# Nanobody binding to ClpS

The target is the bacterial ATP-dependent Clp protease adapter protein ClpS.

Target sequence: MTITRSEFEYELRELETQPTLKEPGLFQVIMHNDDFTPMEFVVTVLELFFGMERVKAMSVMHEVHAHGRASCGAYSRDVAETKIDQVIEYARRHDHPLLCSVEAL

Starting nanobody, numbered sequentially along the chain: QVQLVESGGGLVQAGGSLRLSCAASGSSISDLTMGWYRQAPGKQREVVATSYDEDDTHYADSVKGRFTISRDNDKNTVDLQMNNLKPEDTADYYCRAVLFDPDDPGSSYWGQGTQVTVSS

Folding the sequences together gives this model.
């Protein structure tokens, strides 16, 4: 199988001309409520791993508690998965069952 | 988009009272965290009062007992009743609505502010 020069240049041009968008297939991190993770720990996680200031973190914690779940933010797939891994590792190290998941937007 | 418009600021003598009002449009405030912030010249903006829901409010220590935040979901407003005002309460006061927008997780809506000046 031989790719001609113009096919190769077309493929390179297509890759180079794809817009670099801020939102290429965004994914949200969803935090889930449970009966065992302390509310203050949830606030700490939101501040540390999602960069939330205190009022925002408290607001999201209230949302998780009231509705069973809340979005912590939208990210590329790789970033969302990394954040979930960090949160879960941190929670388990502190003996909390806190769970996050990823959902496509 | 939520839009916030503050009113009620002005000049008042120490010991006096003012009532600030924040009118929201574009969305109901009933499910939103709403707050009042202030910024004095040369200082960082600070939280004054936060309403997480009808029954869960939080106040800065410097205003506890003097200021009361309240919401009226029918009028879509959040008010700040300020009593026993002191010169150190002089600042620009801003209304904030906290968003849960997954596309912009750091976003909040802010009003343009209303100036409060407390004279001796």
């Amino acid at each position: 199988m031989t790719i001609t020069r113009s096919e190769f240049e077309y493929e390179l041009r297509e890759l180079e001309t794809q817009p670099t968008l801020k939102e290429p297939g965004l994914f949200q991190v969803i935090m889930h409520n449970d009966d065992f993770t302390p509310m203050e720990f949830v606030v700490t996680v939101l501040e540390l791993f999602f960069g939330m200031e205190r009022v925002k973190a408290m607001s999201v914690m209230h949302e998780v508690h009231a509705h069973g779940r809340a979005s912590c933010g939208a990210y590329s797939r790789d970033v969302a998965e990394t954040k979930i891994d960090q949160v879960i590792e941190y929670a388990r190290r502190h003996d909390h069952p806190l769970l996050c998941s990823v959902e496509a937007l | 988009q939520v839009q916030l418009v503050e009113s009620g600021g002005g000049l008042v003598q120490a010991g006096g009272s003012l009532r600030l009002s924040c009118a929201a449009s574009g969305s109901s405030i009933s499910d939103l965290t709403m707050g009042w912030y202030r910024q004095a010249p040369g200082k960082q903006r600070e939280v004054v009062a936060t309403s997480y829901d009808e029954d869960d409010t939080h106040y800065a220590d410097s205003v506890k007992g003097r200021f009361t935040i309240s919401r009226d979901n029918d009028k879509n407003t959040v008010d700040l009743q300020m009593n026993n005002l002191k010169p150190e309460d002089t600042a620009d006061y801003y209304c904030r609505a906290v968003l849960f927008d997954p596309d912009d997780p750091g976003s909040s809506y802010w009003g343009q502010g209303t100036q409060v000046t407390v004279s001796s």

The structures here are predicted, and every binding verdict is computed from them rather than measured.

## Around the target's Lys56 and Ser59

Round 1 evaluates valine 98 to threonine in CDR3, and the result is predicted to be a far looser binder than the incumbent, the best design so far (here, the starting nanobody). Val98 rests against the target's Lys56, whereas the variant cannot be placed reliably. Threonine has nearly the same shape but trades a methyl for a hydroxyl, which may suit the lysine's hydrocarbon stem poorly.

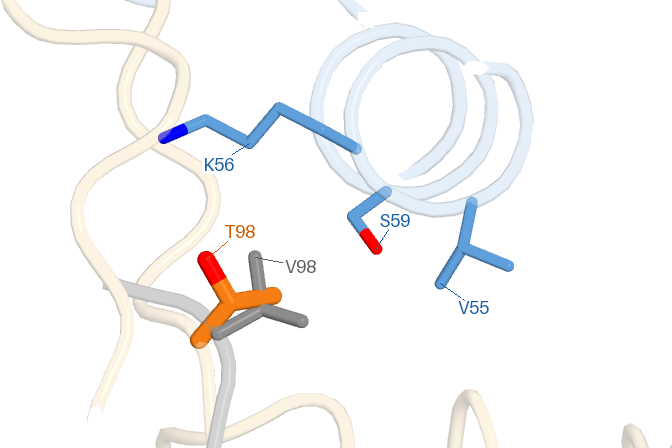
Valine 98 to threonine, overlaid on the earlier pose near target Val55, Lys56 and Ser59, with the old side chain gray, the new one orange and target residues blue. Only one of the repeated predictions is pictured each time, with dashes for its possible hydrogen bonds; the description keeps to bonds found in a majority of the models.

In round 2, the takeaway for threonine 33 to serine in CDR1 is that predicted binding deteriorates sharply. Thr33 both hydrogen-bonds to and packs against the target's Ser59; with serine, no dependable pose emerges. The hydroxyl remains, so the missing methyl may have supplied packing or held that hydroxyl in position.

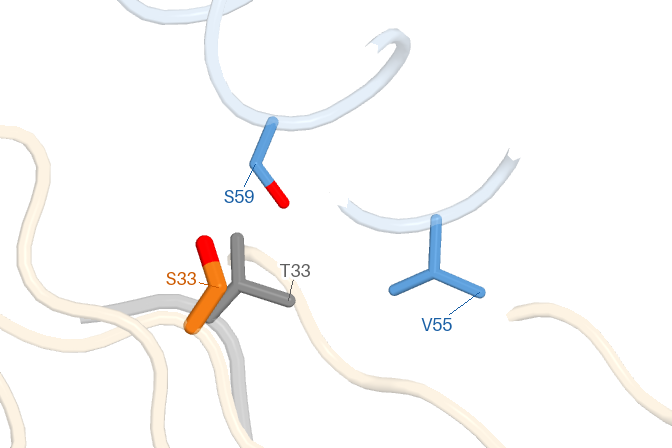
Threonine 33 to serine, overlaid on the earlier pose beside target Val55 and Ser59.

When round 3 applies threonine 33 to tyrosine, contact with the target should weaken greatly. The binding mode is again uncertain. Tyrosine carries its hydroxyl at the far end of a large ring, probably out of position for the target's Ser59. With both a smaller and a larger residue faring badly, the fit here looks close.

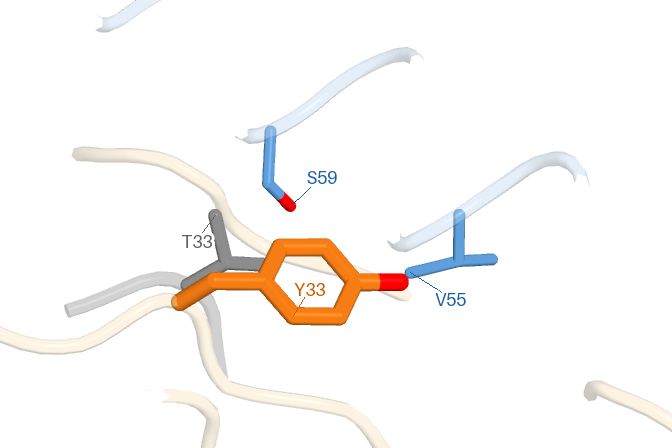
Threonine 33 to tyrosine, overlaid on the earlier pose beside target Val55 and Ser59.

Round 4 changes leucine 99 to phenylalanine in CDR3, and relative to the incumbent, the model suggests it probably binds worse. Leu99 hydrogen-bonds to the target's Lys56 through its backbone, which phenylalanine could do too, yet the variant has no convincing placement. The contacts leave this unexplained, though the ring might disturb the loop's shape.

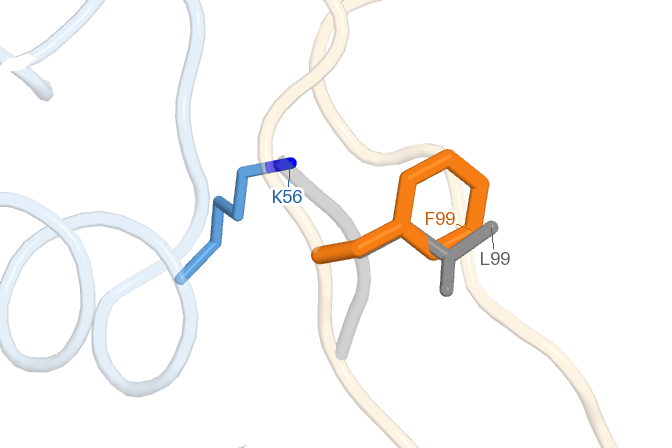
Leucine 99 to phenylalanine, overlaid on the earlier pose next to target Lys56.

## The CDR3 tip and neighboring contacts

Carrying tyrosine 52 to leucine, phenylalanine 100 to leucine and proline 102 to tryptophan, the modelled complex of round 5 appears far less stable than the incumbent. In CDR2, Tyr52 lies against target Met58, Ser59 and His62. In CDR3, Phe100 covers target Ser59, Val60 and Glu63, while Pro102 makes a backbone-to-backbone hydrogen bond with target Ala74 and touches target Leu105. The variant finds no reliable pose. It gives up two flat rings and a rigid proline at once, so no single change can be blamed.

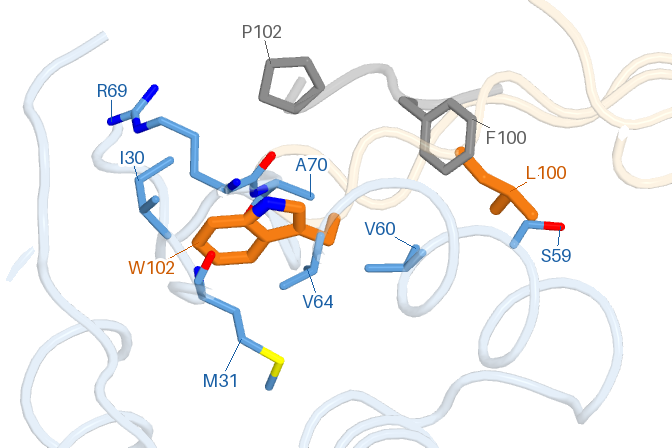
Proline 102 to tryptophan and phenylalanine 100 to leucine, overlaid on the earlier pose near target Met31, Ser59, Val60 and Arg69.

The proline 105 to threonine variant of round 6 loses much of its predicted affinity. Pro105 packs against the target's Gly73, and its backbone hydrogen-bonds to the target's Lys56. The variant's position is unresolved, perhaps because proline's ring holds CDR3 in a shape that threonine cannot maintain.

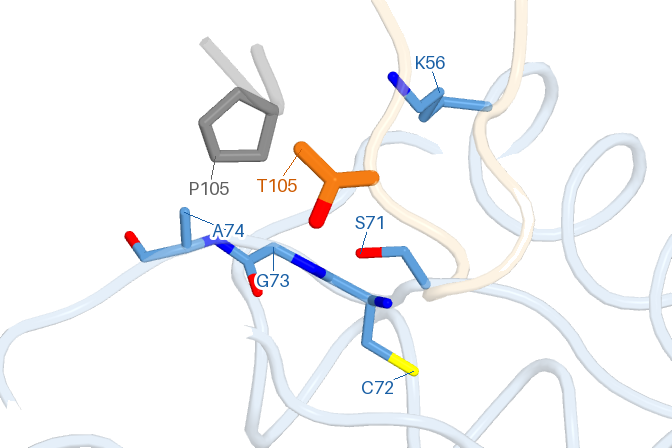
Proline 105 to threonine, overlaid on the earlier pose near target Lys56, Gly73 and Ala74.

Round 7 evaluates aspartate 103 to isoleucine, and the result is predicted to bind more tightly than the incumbent. Asp103 only grazes target Ala74 and Leu105. Ile103 brushes the same pair plus target Gly73, and the binder's Leu99 loses its backbone hydrogen bond to target Lys56. These contacts do not explain the gain, but removing a charge beside a nonpolar patch may help. The Ile103 design becomes the incumbent.

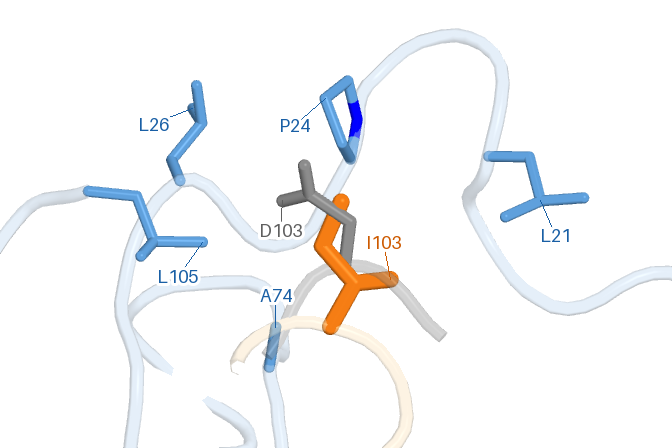
Aspartate 103 to isoleucine near target Leu26, Ala74 and Leu105.

## CDR2 and the target's histidines

Round 8 combines aspartate 53 to leucine, isoleucine 103 to threonine and serine 107 to glycine, and the takeaway is that predicted binding improves greatly. In CDR2, Asp53 hardly reaches the target's His62, whereas Leu53 hydrogen-bonds to it through the backbone and packs against target Glu63. The binder's neighboring Glu54 gains hydrogen bonds to target His62 and His65, and also packs on the latter. Removing an acid near the target's Glu63 plausibly lets this loop settle against the helix.

In CDR3, Thr103 only skims target Leu26, Ala74 and Leu105. Gly107 makes no lasting contact where serine grazed target Lys56, and the binder's Pro105 comes away from target Gly73. The new bonds point to CDR2, but the three changes are not tested separately. All three carry forward in the new incumbent.

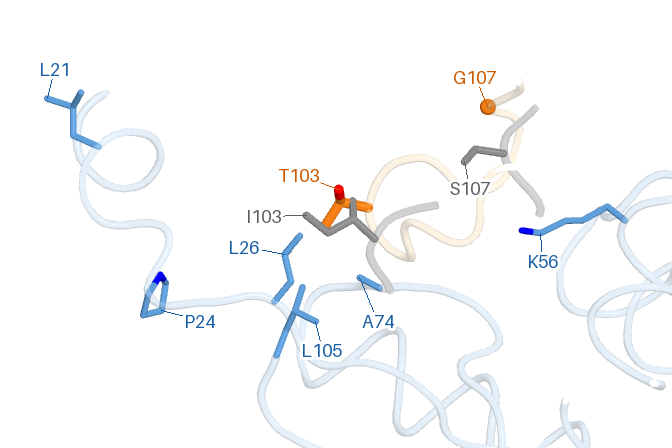
Isoleucine 103 to threonine and serine 107 to glycine, with target Leu26, Lys56, Ala74 and Leu105.

When round 9 applies glutamate 54 to lysine, contact with the target should weaken, according to the prediction. Glu54 bonds to target His62 and His65 and packs against His65 and Ala66; lysine keeps only the Ala66 contact. The binder's Leu53 trades its backbone bond to target His62 for packing, and its Tyr52 leaves target Val55. A carboxylate can accept hydrogen bonds from histidines, which lysine's charged amine cannot, and that likely accounts for the loss.

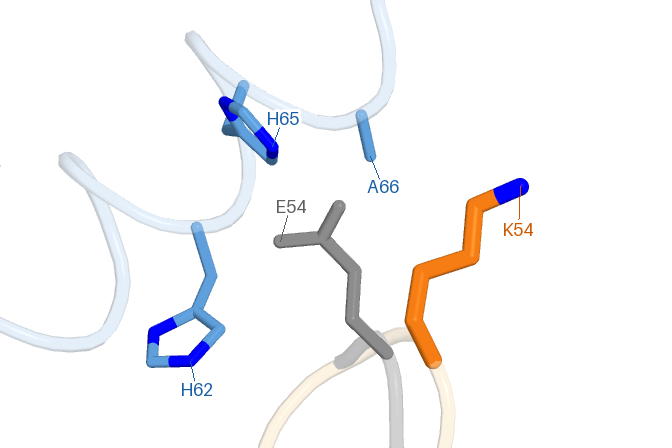
Glutamate 54 to lysine beside target His62, His65 and Ala66.

## Binder position 52 and surrounding loops

Round 10 makes the changes tyrosine 52 to phenylalanine, arginine 96 to lysine and proline 105 to glycine, and the modelled variant probably binds far worse than the incumbent. Tyr52 spans target Val55, Met58, Ser59 and His62, Arg96 forms a salt bridge with target Glu53, and Pro105 now just brushes target Lys56. No trustworthy pose remains. The lost hydroxyl, the shorter cation and the more flexible backbone could each contribute.

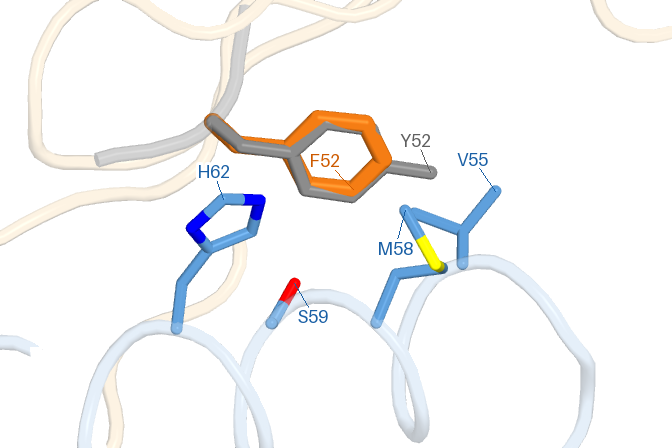
Tyrosine 52 to phenylalanine, overlaid on the earlier pose against target Val55, Met58, Ser59 and His62.

With tyrosine 52 to phenylalanine, leucine 53 to tyrosine and proline 105 to tryptophan, the predicted complex of round 11 appears much less stable than the incumbent. The nanobody leaves the His62 helix for another surface. Phe52 meets target Asp85, Ile88 and Glu89. Tyr53 bonds through its backbone to target Glu89 and lies against target Arg92 and Arg93, while Trp105 meets target Phe49 and Lys83. The added bulk may not fit the original site, and the new contacts apparently do not compensate.

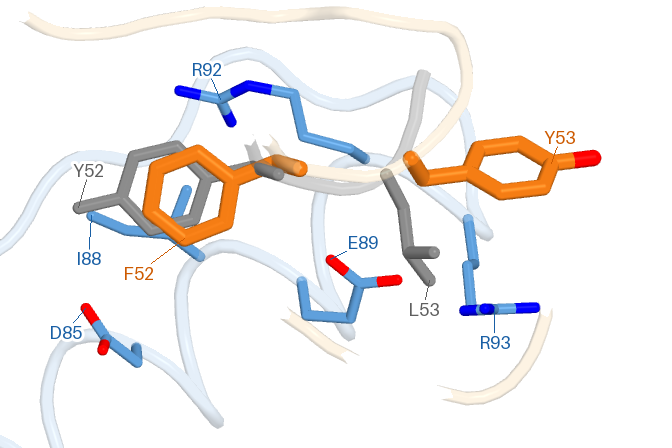
Tyrosine 52 to phenylalanine and leucine 53 to tyrosine, with the old binder overlaid on the new pose near target Asp85, Ile88, Glu89, Arg92 and Arg93.

The round 12 variant, with threonine 50 to valine, tyrosine 52 to tryptophan and proline 102 to histidine, loses predicted affinity heavily. In the incumbent, Thr50 only grazes target Val55, but Tyr52 packs along the helix and Pro102 sits against target Gly73 while bonding to the backbone of target Ala74. The variant has no settled placement. Disturbing those two anchors is a plausible cause, though their effects are mixed together.

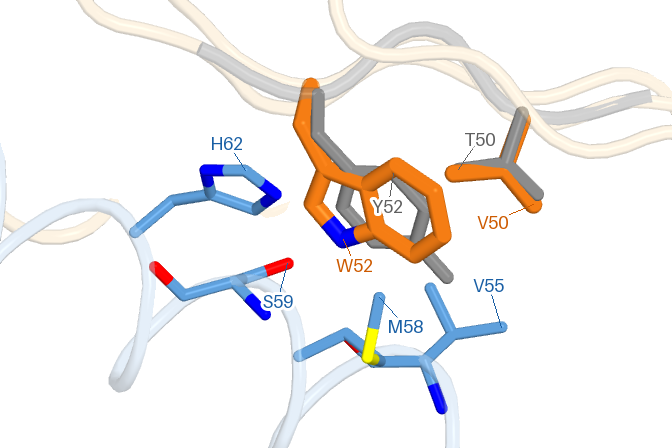
Tyrosine 52 to tryptophan and threonine 50 to valine, overlaid on the earlier pose near target Val55, Met58, Ser59 and His62.

Round 13 evaluates tyrosine 52 to tryptophan alone, and the result is predicted to be a far looser binder than the incumbent. Trp52 touches the same four target residues as tyrosine and even adds a hydrogen bond to the backbone of target Val55. However, the binder's Leu53 loses its backbone bond to target His62. The larger ring may nudge CDR2 out of position, costing more than its own new bond returns.

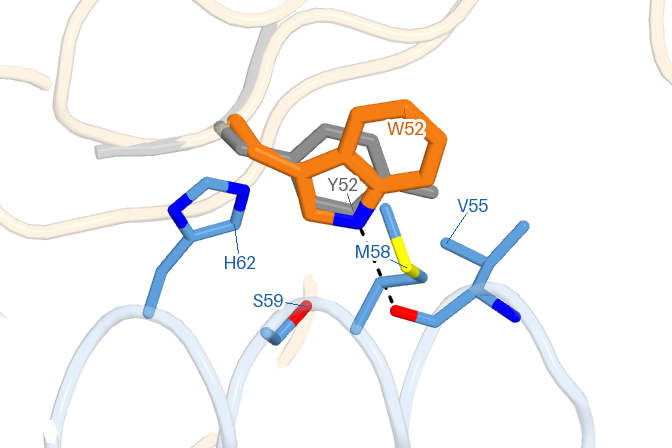
Tyrosine 52 to tryptophan against target Val55, Met58, Ser59 and His62.

For round 14's threonine 33 to serine, tyrosine 52 to arginine and valine 98 to proline, the takeaway is that predicted binding holds about steady. The pose is different, however, and these positions abandon the target's Val55 to His62 stretch. Ser33 packs against target Pro38 and hydrogen-bonds to target Glu40 and the backbone of Met39. Arg52 bonds to the backbone of target Asp34 and Thr37 and lies against Asp35 and Met39, while Pro98 meets target Glu40. This acidic patch may suit arginine, but the result says little about what the original site tolerates. The incumbent stays.

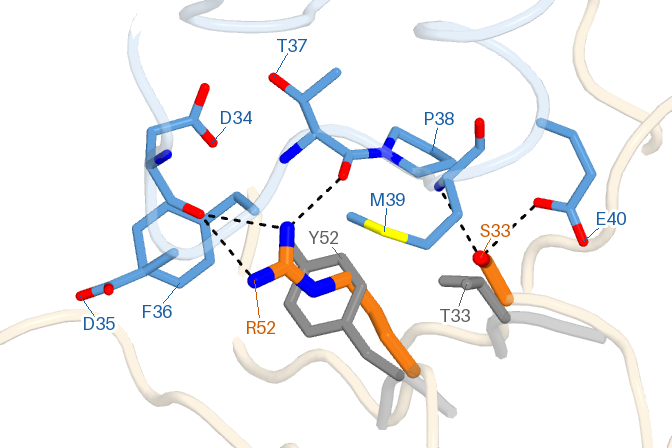
Tyrosine 52 to arginine and threonine 33 to serine, with the old binder overlaid on the new pose along target Asp34 to Glu40.

## Binder position 56 and the target's His62

When round 15 applies aspartate 56 to isoleucine in CDR2, modelled contact with the target should weaken. Asp56 both hydrogen-bonds to and packs against the target's His62, and isoleucine retains only the packing. The binder's Leu53 and Glu54 also lose their bonds to that histidine, and its Tyr52 slips off target Val55. The aspartate therefore seems to support the whole CDR2 network.

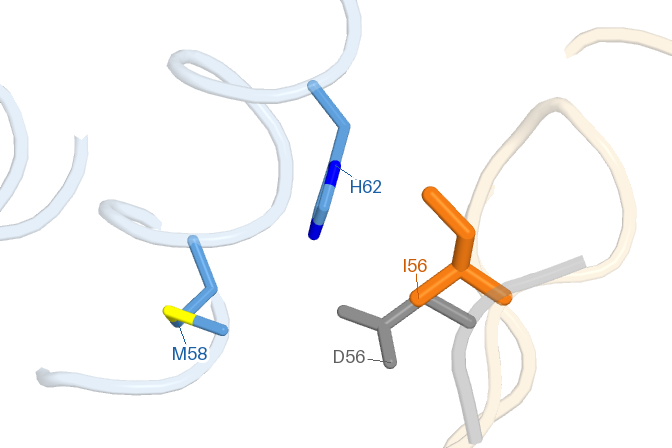
Aspartate 56 to isoleucine beside target Met58 and His62.

Round 16 brings leucine 53 to proline, aspartate 56 to serine and threonine 103 to valine, and by prediction it probably binds far worse than the incumbent. Pro53 keeps no steady hold on the target, giving up leucine's contacts with target His62 and Glu63, and Ser56 only grazes target His62. The binder's Glu54 loses target His65, and its Tyr52 loses target Val55. Val103, like the threonine before it, stays peripheral, brushing target Leu26 and Leu105. The damage seems to lie in CDR2, although no single change is isolated.

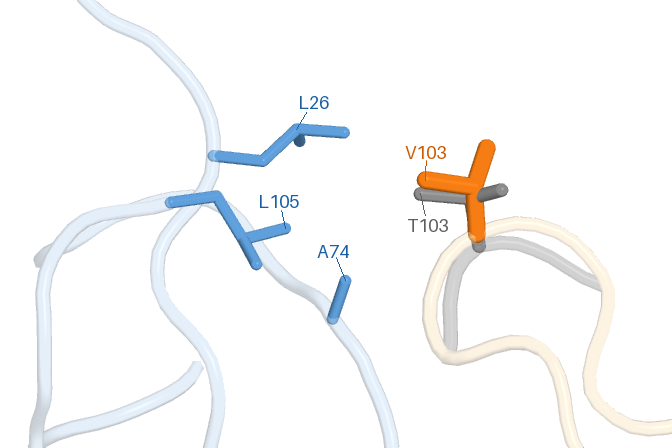
Threonine 103 to valine near target Leu26, Ala74 and Leu105.

## The interface as a whole

The best design overall comes from round 8. It differs from the start by aspartate 53 to leucine, aspartate 103 to threonine and serine 107 to glycine, and is predicted to bind far better, with a confidently modelled interface.

Final nanobody: QVQLVESGGGLVQAGGSLRLSCAASGSSISDLTMGWYRQAPGKQREVVATSYLEDDTHYADSVKGRFTISRDNDKNTVDLQMNNLKPEDTADYYCRAVLFDPTDPGGSYWGQGTQVTVSS

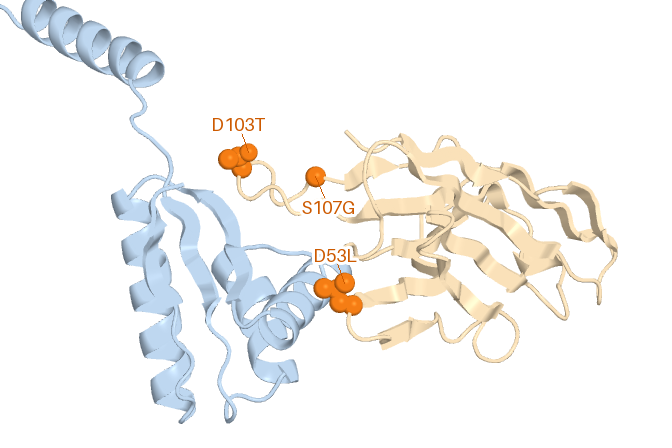
The final complex, with the target pale blue, the binder pale orange and side chains that differ from the start shown as orange spheres.

The predictions favor a binder that lies along the target helix from Val55 to Ala66 and surrounds His62. In the binder's CDR2, that means tyrosine at 52 for packing, acidic side chains at 54 and 56 to bond with the target's histidines, and, less certainly, leucine at 53 beside target Glu63.

They also favor keeping the binder's Thr33 against target Ser59, and its nonpolar Val98 and backbone-bonded Leu99 at target Lys56. Pro105 appears worth keeping despite little direct contact, and an uncharged residue seems preferable at 103. Three more binder residues contribute contacts but are never changed alone: Arg96 with target Glu53, Phe100 with target Ser59, and Pro102 with target Gly73 and Ala74.

In this pose, the predictions disfavor larger side chains at binder positions 33, 52 and 99, serine at 33, a polar replacement at 98, a positive charge at 54 and losing the acid at 56.